The starting design was a 117-residue nanobody set against a bacterial polymerase beta nucleotidyltransferase domain-containing protein.

Target: MRYRQTVLEREDEFMVKQYAMKALKKLRELLVRNFPEYVDRVILYGSQIDGKSKDYSDYDILVILKKPYDWKLKNEIYDKTWEIDFEYDILTDIRLISDYELETVKGKQSFISDALERGIVL

Starting nanobody: DVQLVESGGGVVQPGGSLRLSCVASGYTSFIILRGWYRQAPGKEREKVAHIQALGSTMYADSAKGRFTISRDESKNTVYLQMNSLRPEDTAAYYCRARDLRNDITYWGQGTLVTVSS

Predicted complex (target, then binder):
Amino acid sequence: MRYRQTVLEREDEFMVKQYAMKALKKLRELLVRNFPEYVDRVILYGSQIDGKSKDYSDYDILVILKKPYDWKLKNEIYDKTWEIDFEYDILTDIRLISDYELETVKGKQSFISDALERGIVL
Amino acid sequence: DVQLVESGGGVVQPGGSLRLSCVASGYTSFIILRGWYRQAPGKEREKVAHIQALGSTMYADSAKGRFTISRDESKNTVYLQMNSLRPEDTAAYYCRARDLRNDITYWGQGTLVTVSS
Repeated sequence: MRYRQTVLEREDEFMVKQYAMKALKKLRELLVRNFPEYVDRVILYGSQIDGKSKDYSDYDILVILKKPYDWKLKNEIYDKTWEIDFEYDILTDIRLISDYELETVKGKQSFISDALERGIVL
Repeated sequence: DVQLVESGGGVVQPGGSLRLSCVASGYTSFIILRGWYRQAPGKEREKVAHIQALGSTMYADSAKGRFTISRDESKNTVYLQMNSLRPEDTAAYYCRARDLRNDITYWGQGTLVTVSS
């Protein structure tokens, strides 16, 4: 069943637990606030969208970055995501990709296609 | 490849203590080993403790004041000191590592902690 345009774009959100969606939107806000020059989009993808997650509360998150990044920045982003994991008692699995990398073999990986085609932009 | 081995679990009475260790081996140059997790039967895996890159620590509310995470980077080892153990701490305890190069997550096989009178 589908709503009009705005509701249709949010249908997948109703499959995700409301408290988790609140936590993930806070995660996006935290990343944008701390890394405004880098963060483009934060996308929820994977099994949590379709309600198939059974053994874990893992939330698969793709963070798309505007610029190339190094190991130091990657580590800092992970540290920030763990603040949300502990505050909201959820378990996230963060993956990063830059605009440059989207046009490479890294952008051809199946989880990238899944996130871009069926993910929920936070 | 990377392998994680947890150890130090066992059976203790309420109020007892255990010290868990997790050792990473293999190609560990880009491995982040910084956290402890647990899963009780029939429950979802939950975070217990984490230590950040600069050494600050985070604990689940259920662990605060009783558990202490630490690490020895020279041994690729993370520790969890568990004091004042309670029956609700009964679970399999896991460590988790992340490979910074490819974002692959590694889990250990777990070490069982049983707290019973």

Residues are numbered sequentially along each chain, not by an antibody scheme. CDR1 and CDR2 lay along a helical face of the target bearing W71, Y78, D79, W82 and F86. CDR3 reached from that face to the target strand around D93, and framework residues covered target L91. All structures and binding effects here were computed, not measured in a laboratory. Substitutions always refer to the binder.

The first candidate was I32M/R98Q/L100G/D103L. CDR1's I32 had rested on target Y78. In CDR3, R98 had paired with target D93, L100 had covered target W71, K74 and Y78, and D103 had paired with target K74. Predicted call: reduced binding. No reliable pose emerged. Losing charge pairs and a hydrophobic side chain together may have been too much, though no single substitution could be blamed.

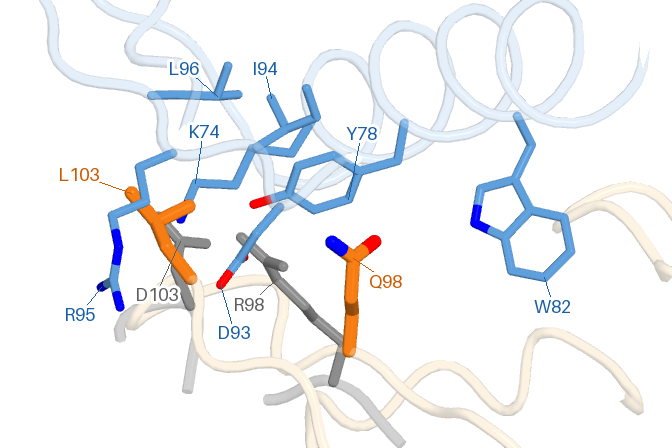
D103L and R98Q near target K74, Y78 and D93, with old side chains gray, new ones orange and target residues blue. Here and below, any dashes link polar atoms that lie close in one sampled model; the text follows the consensus of the predictions, so the two can differ.

Q52L/R98F changed CDR2's Q52, which hydrogen-bonded to the backbone of target D79, and R98, which also lay against target Y78. The predicted verdict was a large impairment, and the nanobody could not be placed with confidence. Phenylalanine's rigid ring may have fitted poorly, but it was not tested alone.

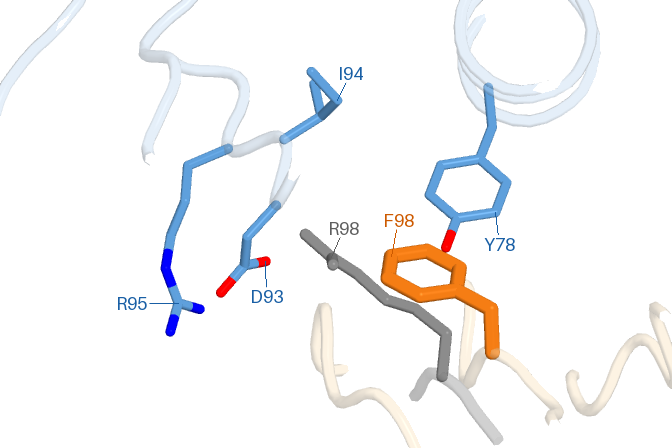
R98F with target Y78, D93, I94 and R95.

R34A shortened a CDR1 arginine that hydrogen-bonded to target N75, paired with D79 and leaned on W82. The modeled complex suggested much tighter binding. The backbone of A34 now hydrogen-bonded to target W82, binder L33 settled on target Y78 and W82, and binder H50 bonded to the W82 backbone. Binder F30 left target W71. Room around the tryptophan was apparently worth more than the salt bridge, and this became the best design so far.

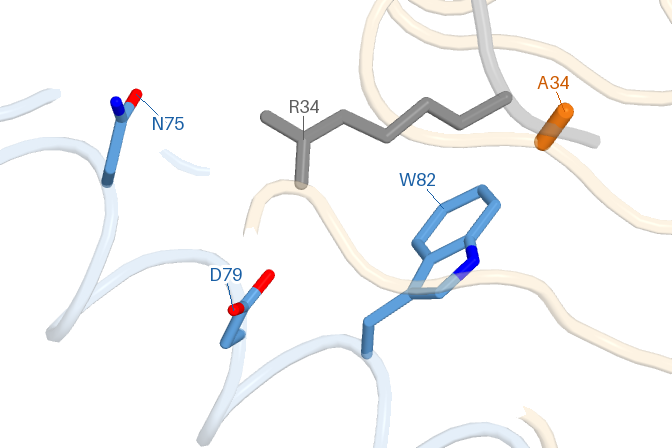
R34A with target N75, D79 and W82.

A34M/L54N was examined next. A34 held that backbone bond to target W82, while CDR2's L54 touched target D79 through both side chain and backbone. Predicted binding was diminished, so the pair was dropped. M34 packed on W82 without the hydrogen bond, and N54 kept only the backbone link. Renewed bulk at 34 was a plausible cause.

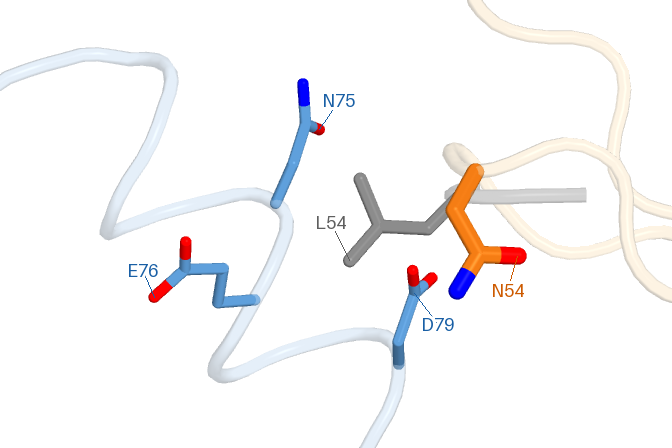
L54N with target N75, E76 and D79.

L33P replaced the CDR1 leucine lying across target Y78 and W82. Predicted call: greatly reduced binding. Proline only grazed target D79, and binder A34 lost its bond to W82, as did H50 to the W82 backbone. In this setting, the shorter, more rigid residue seemed unable to keep the loop against the aromatic pair.

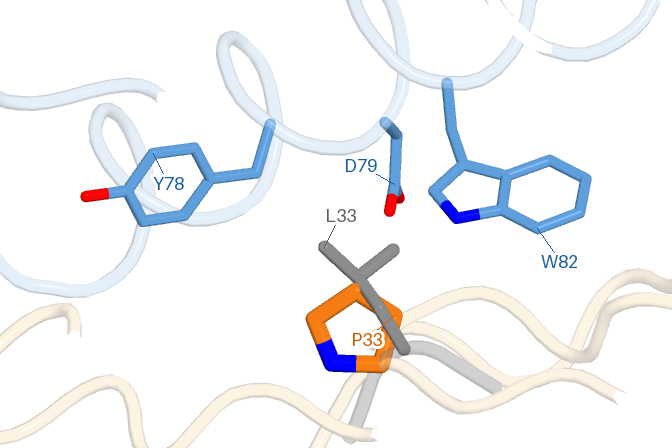
L33P with target Y78, D79 and W82.

L54S/D103E altered the leucine beside target D79 and the aspartate that paired with target K74 and hydrogen-bonded to Y78. The computed verdict was improvement. S54 retained the backbone bond, while E103 kept the polar links and added packing on target K74 and R95. Glutamate's extra reach may have helped, although the substitutions were not separated. Both were carried forward.

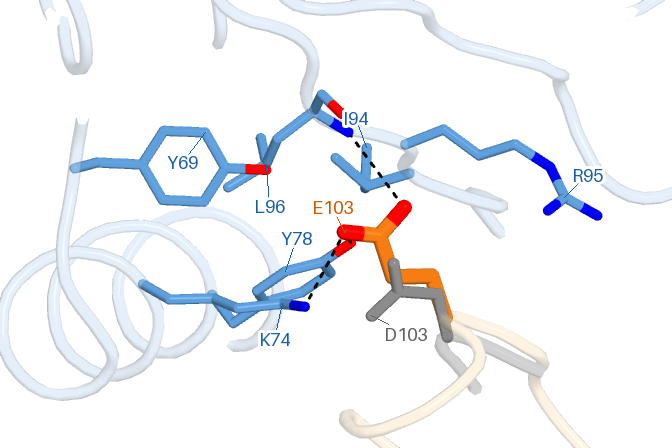
D103E with target K74, Y78 and R95.

Q52K/I104Q involved Q52, by then touching target D79 and W82, and CDR3's I104, which only brushed target R95. The model suggested essentially unchanged binding, and neither was kept. K52 gained a salt bridge to target E83 but lost its bond to the D79 backbone, perhaps an even trade. Q104 stayed peripheral.

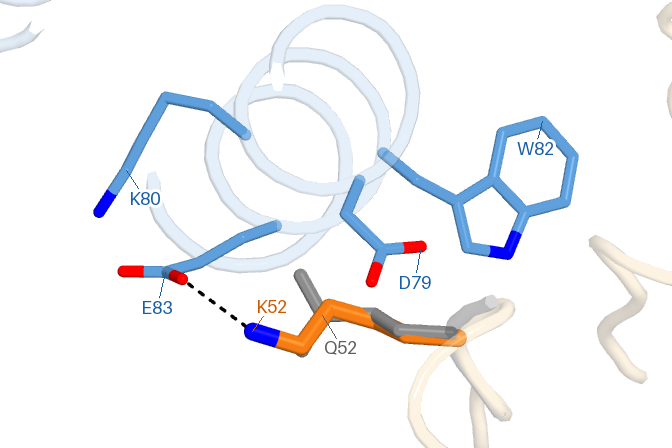
Q52K with target D79, W82 and E83.

Q52L alone then removed the same amide beside target D79 and W82. Predicted binding was about the same, and the best design so far stood. Leucine packed on target D79 and E83, while binder A34, H50 and I51 lost hydrogen bonds to W82. Those bonds were apparently replaceable by other contacts.

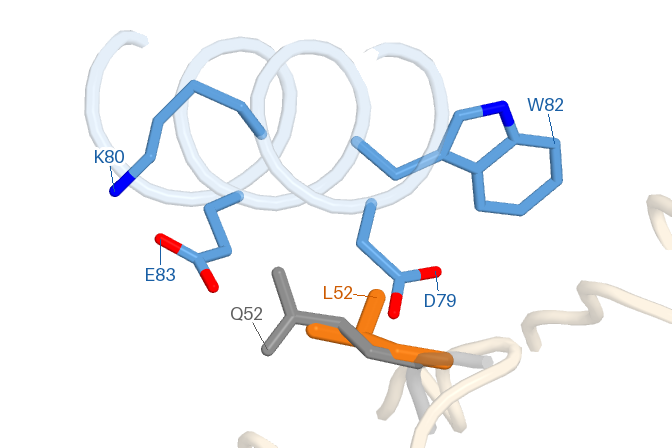
Q52L with target D79, W82 and E83.

A34V/R98Q changed the alanine bonded to target W82 and the arginine now spanning target Y78, W82, I94 and the T92 backbone. Predicted call: far weaker binding. V34 pressed on W82, Q98 lost the strand contacts, and binder L33 came off the helix. Crowding at 34 again fitted the result, but Q98 could have contributed.

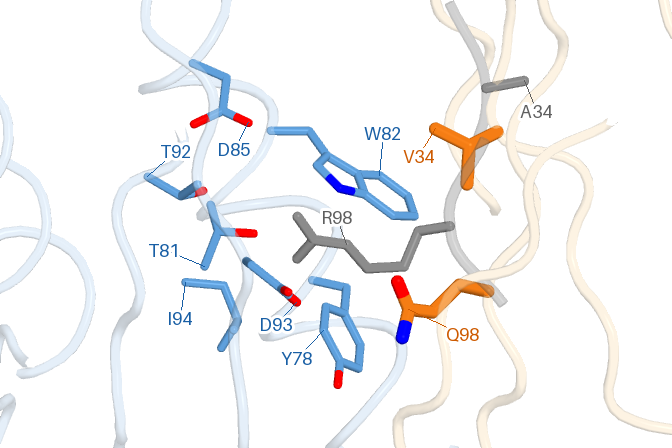
R98Q and A34V with target Y78, W82, T92 and I94.

In L33K/I51S/L100I/E103D, L33 had covered target Y78, D79 and W82, and CDR2's I51 had bonded to W82 through its backbone. L100 had lain on target N75 and Y78, and E103 against K74, Y78 and R95. The predicted verdict was severe impairment. K33 gained polar links to target N75 and D79, and I100 sat much as leucine had. However, D103 lost packing, and binder positions 34, 50 and 51 lost hydrogen bonds to W82. The new salt bridge evidently did not compensate.

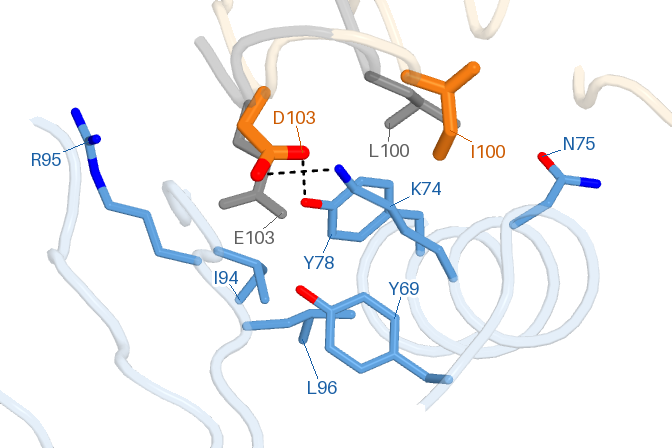
E103D and L100I with target K74, N75, Y78 and R95.

L33P/Q52L/R98V/T105N changed L33, Q52 and R98, all bordering target W82, along with CDR3's T105, which skimmed target T92 and D93. The modeled complex suggested tighter binding, making this the best design so far. P33 and V98 both packed on target Y78 and W82, and L52 on D79 and W82. N105 hydrogen-bonded to target D93, and binder R96 gained a salt bridge to it. Proline had fared badly alone, so its fit probably depended on its neighbors, perhaps the smaller residue at 98.

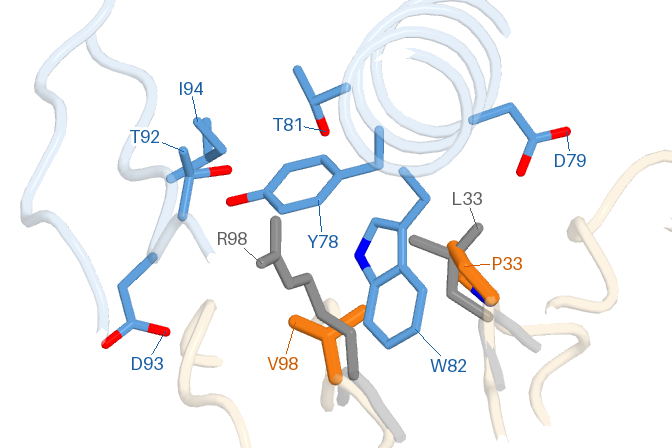
R98V and L33P with target Y78, D79 and W82.

N105Y was examined at the asparagine bonded to target D93. Predicted binding was largely unaffected, and N105 stayed. Tyrosine reached target Y78, W82, D93 and I94 and bonded to the I94 backbone. The wider contact may simply have offset the lost D93 hydrogen bond.

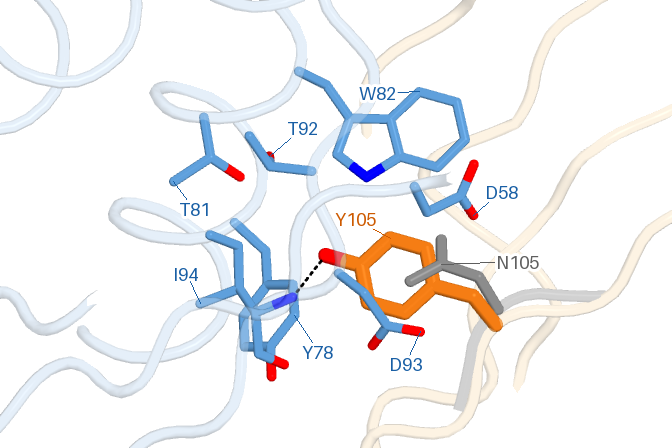
N105Y with target Y78, W82, D93 and I94.

S54N changed a serine whose backbone bonded to target D79. Predicted call: no real effect, so serine remained. Asparagine made the same bond, which needs no particular side chain. This made M34 the likelier cause of the earlier A34M/L54N decline.

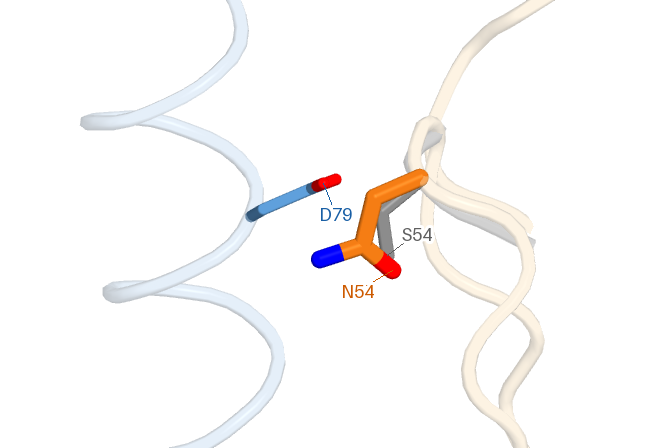
S54N with target D79.

V98I lengthened the valine resting on target Y78 and W82. The computed verdict was no appreciable change, and valine was retained. Isoleucine covered the same rings, suggesting that either branched side chain suited the spot.

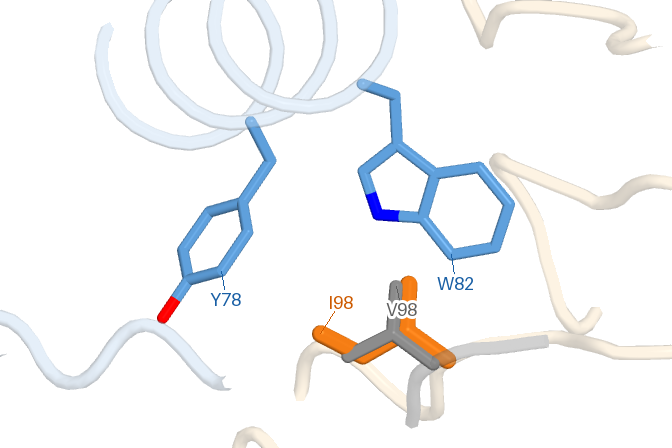
V98I with target Y78 and W82.

In P33Q/L52Y/L100Y/R101Q, P33 had touched target Y78 and W82, L52 target D79 and W82, and L100 target W71, N75 and Y78. R101 had sat at the edge near target W71 and K74. The model suggested much looser binding. Q33 added hydrogen bonds and Y52 reached target E83, but Y100 lost N75 and Y78, and binder H50 lost its bond to the W82 backbone. The larger residues may together have disturbed the close fit.

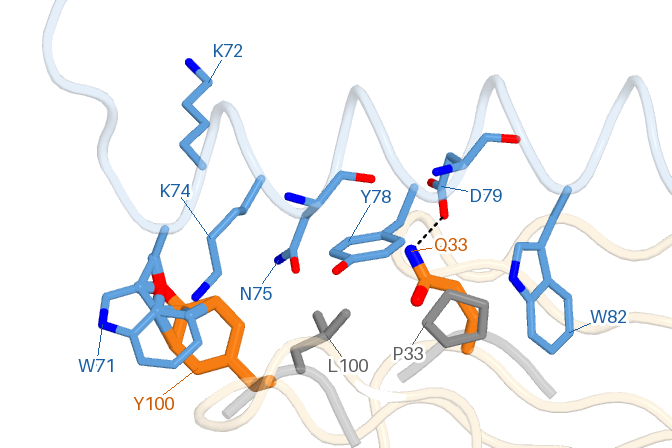
P33Q and L100Y with target W71, N75, Y78 and W82.

G35A/R96S/A97K/I104M was examined next. G35 and A97 had only grazed target W82, and I104 had no lasting contact. R96 had paired with target D58 and D93, packed on W82 and L91, and bonded to the T92 backbone. Predicted binding was sharply diminished, with no dependable pose. Losing R96 was the obvious suspect, though added bulk near W82 could also have mattered.

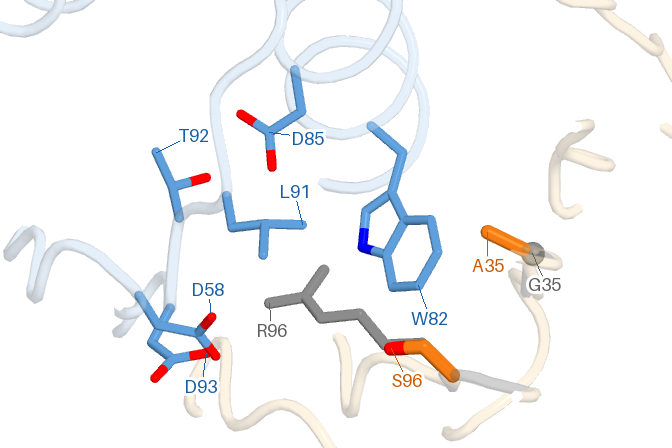
R96S and G35A, overlaid on the earlier design's pose, with target D58, W82, L91 and D93.

L52V trimmed the leucine on target D79 and W82. Predicted call: about the same binding, so leucine stayed. Valine touched only D79, implying that this position's contact with W82 was dispensable.

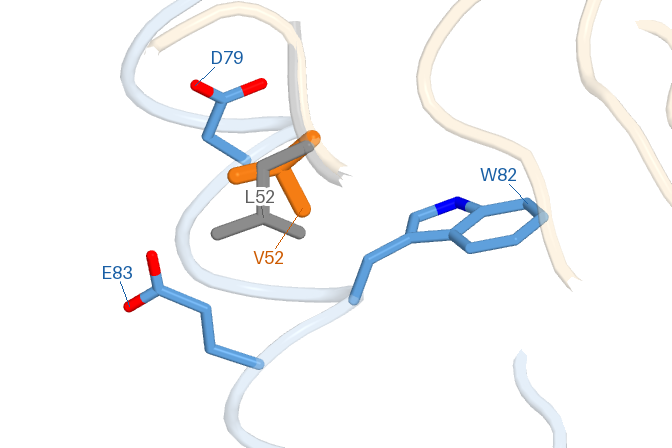
L52V with target D79, W82 and E83.

The best design overall carried L33P/R34A/Q52L/L54S/R98V/D103E/T105N. It had a confidently modeled interface and was predicted to bind far better than the start.

Final nanobody: DVQLVESGGGVVQPGGSLRLSCVASGYTSFIIPAGWYRQAPGKEREKVAHILASGSTMYADSAKGRFTISRDESKNTVYLQMNSLRPEDTAAYYCRAVDLRNEINYWGQGTLVTVSS

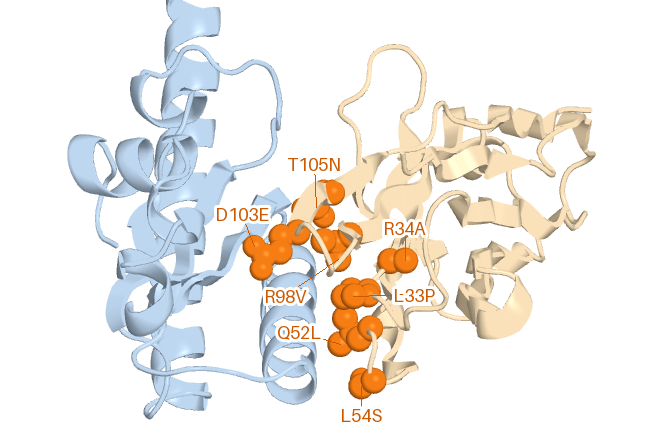
The final complex, with the target pale blue, the binder pale orange and side chains differing from the start as orange spheres.

The predictions favored compact, nonpolar cover for target Y78 and W82: alanine at binder 34, valine or isoleucine at 98, and leucine at 100. Proline at 33 was favored only alongside its accompanying substitutions. Around that core, the best models used R96 against target D58 and D93 and E103 against target K74. Binder K47, H50 and M58 covered target F86, and Y37 and W107 covered target L91. Position 54 bound target D79 through its backbone and, like 52 and 105, accepted varied side chains.

The clearest thing to avoid was bulk at 34. Candidates with glutamine or phenylalanine at 98, lysine or glutamine at 33, or no arginine at 96 were also predicted to bind worse, though always with other substitutions present. Extra polar contacts did not reliably help, and the models appeared to reward a close fit around the target's aromatic pair more.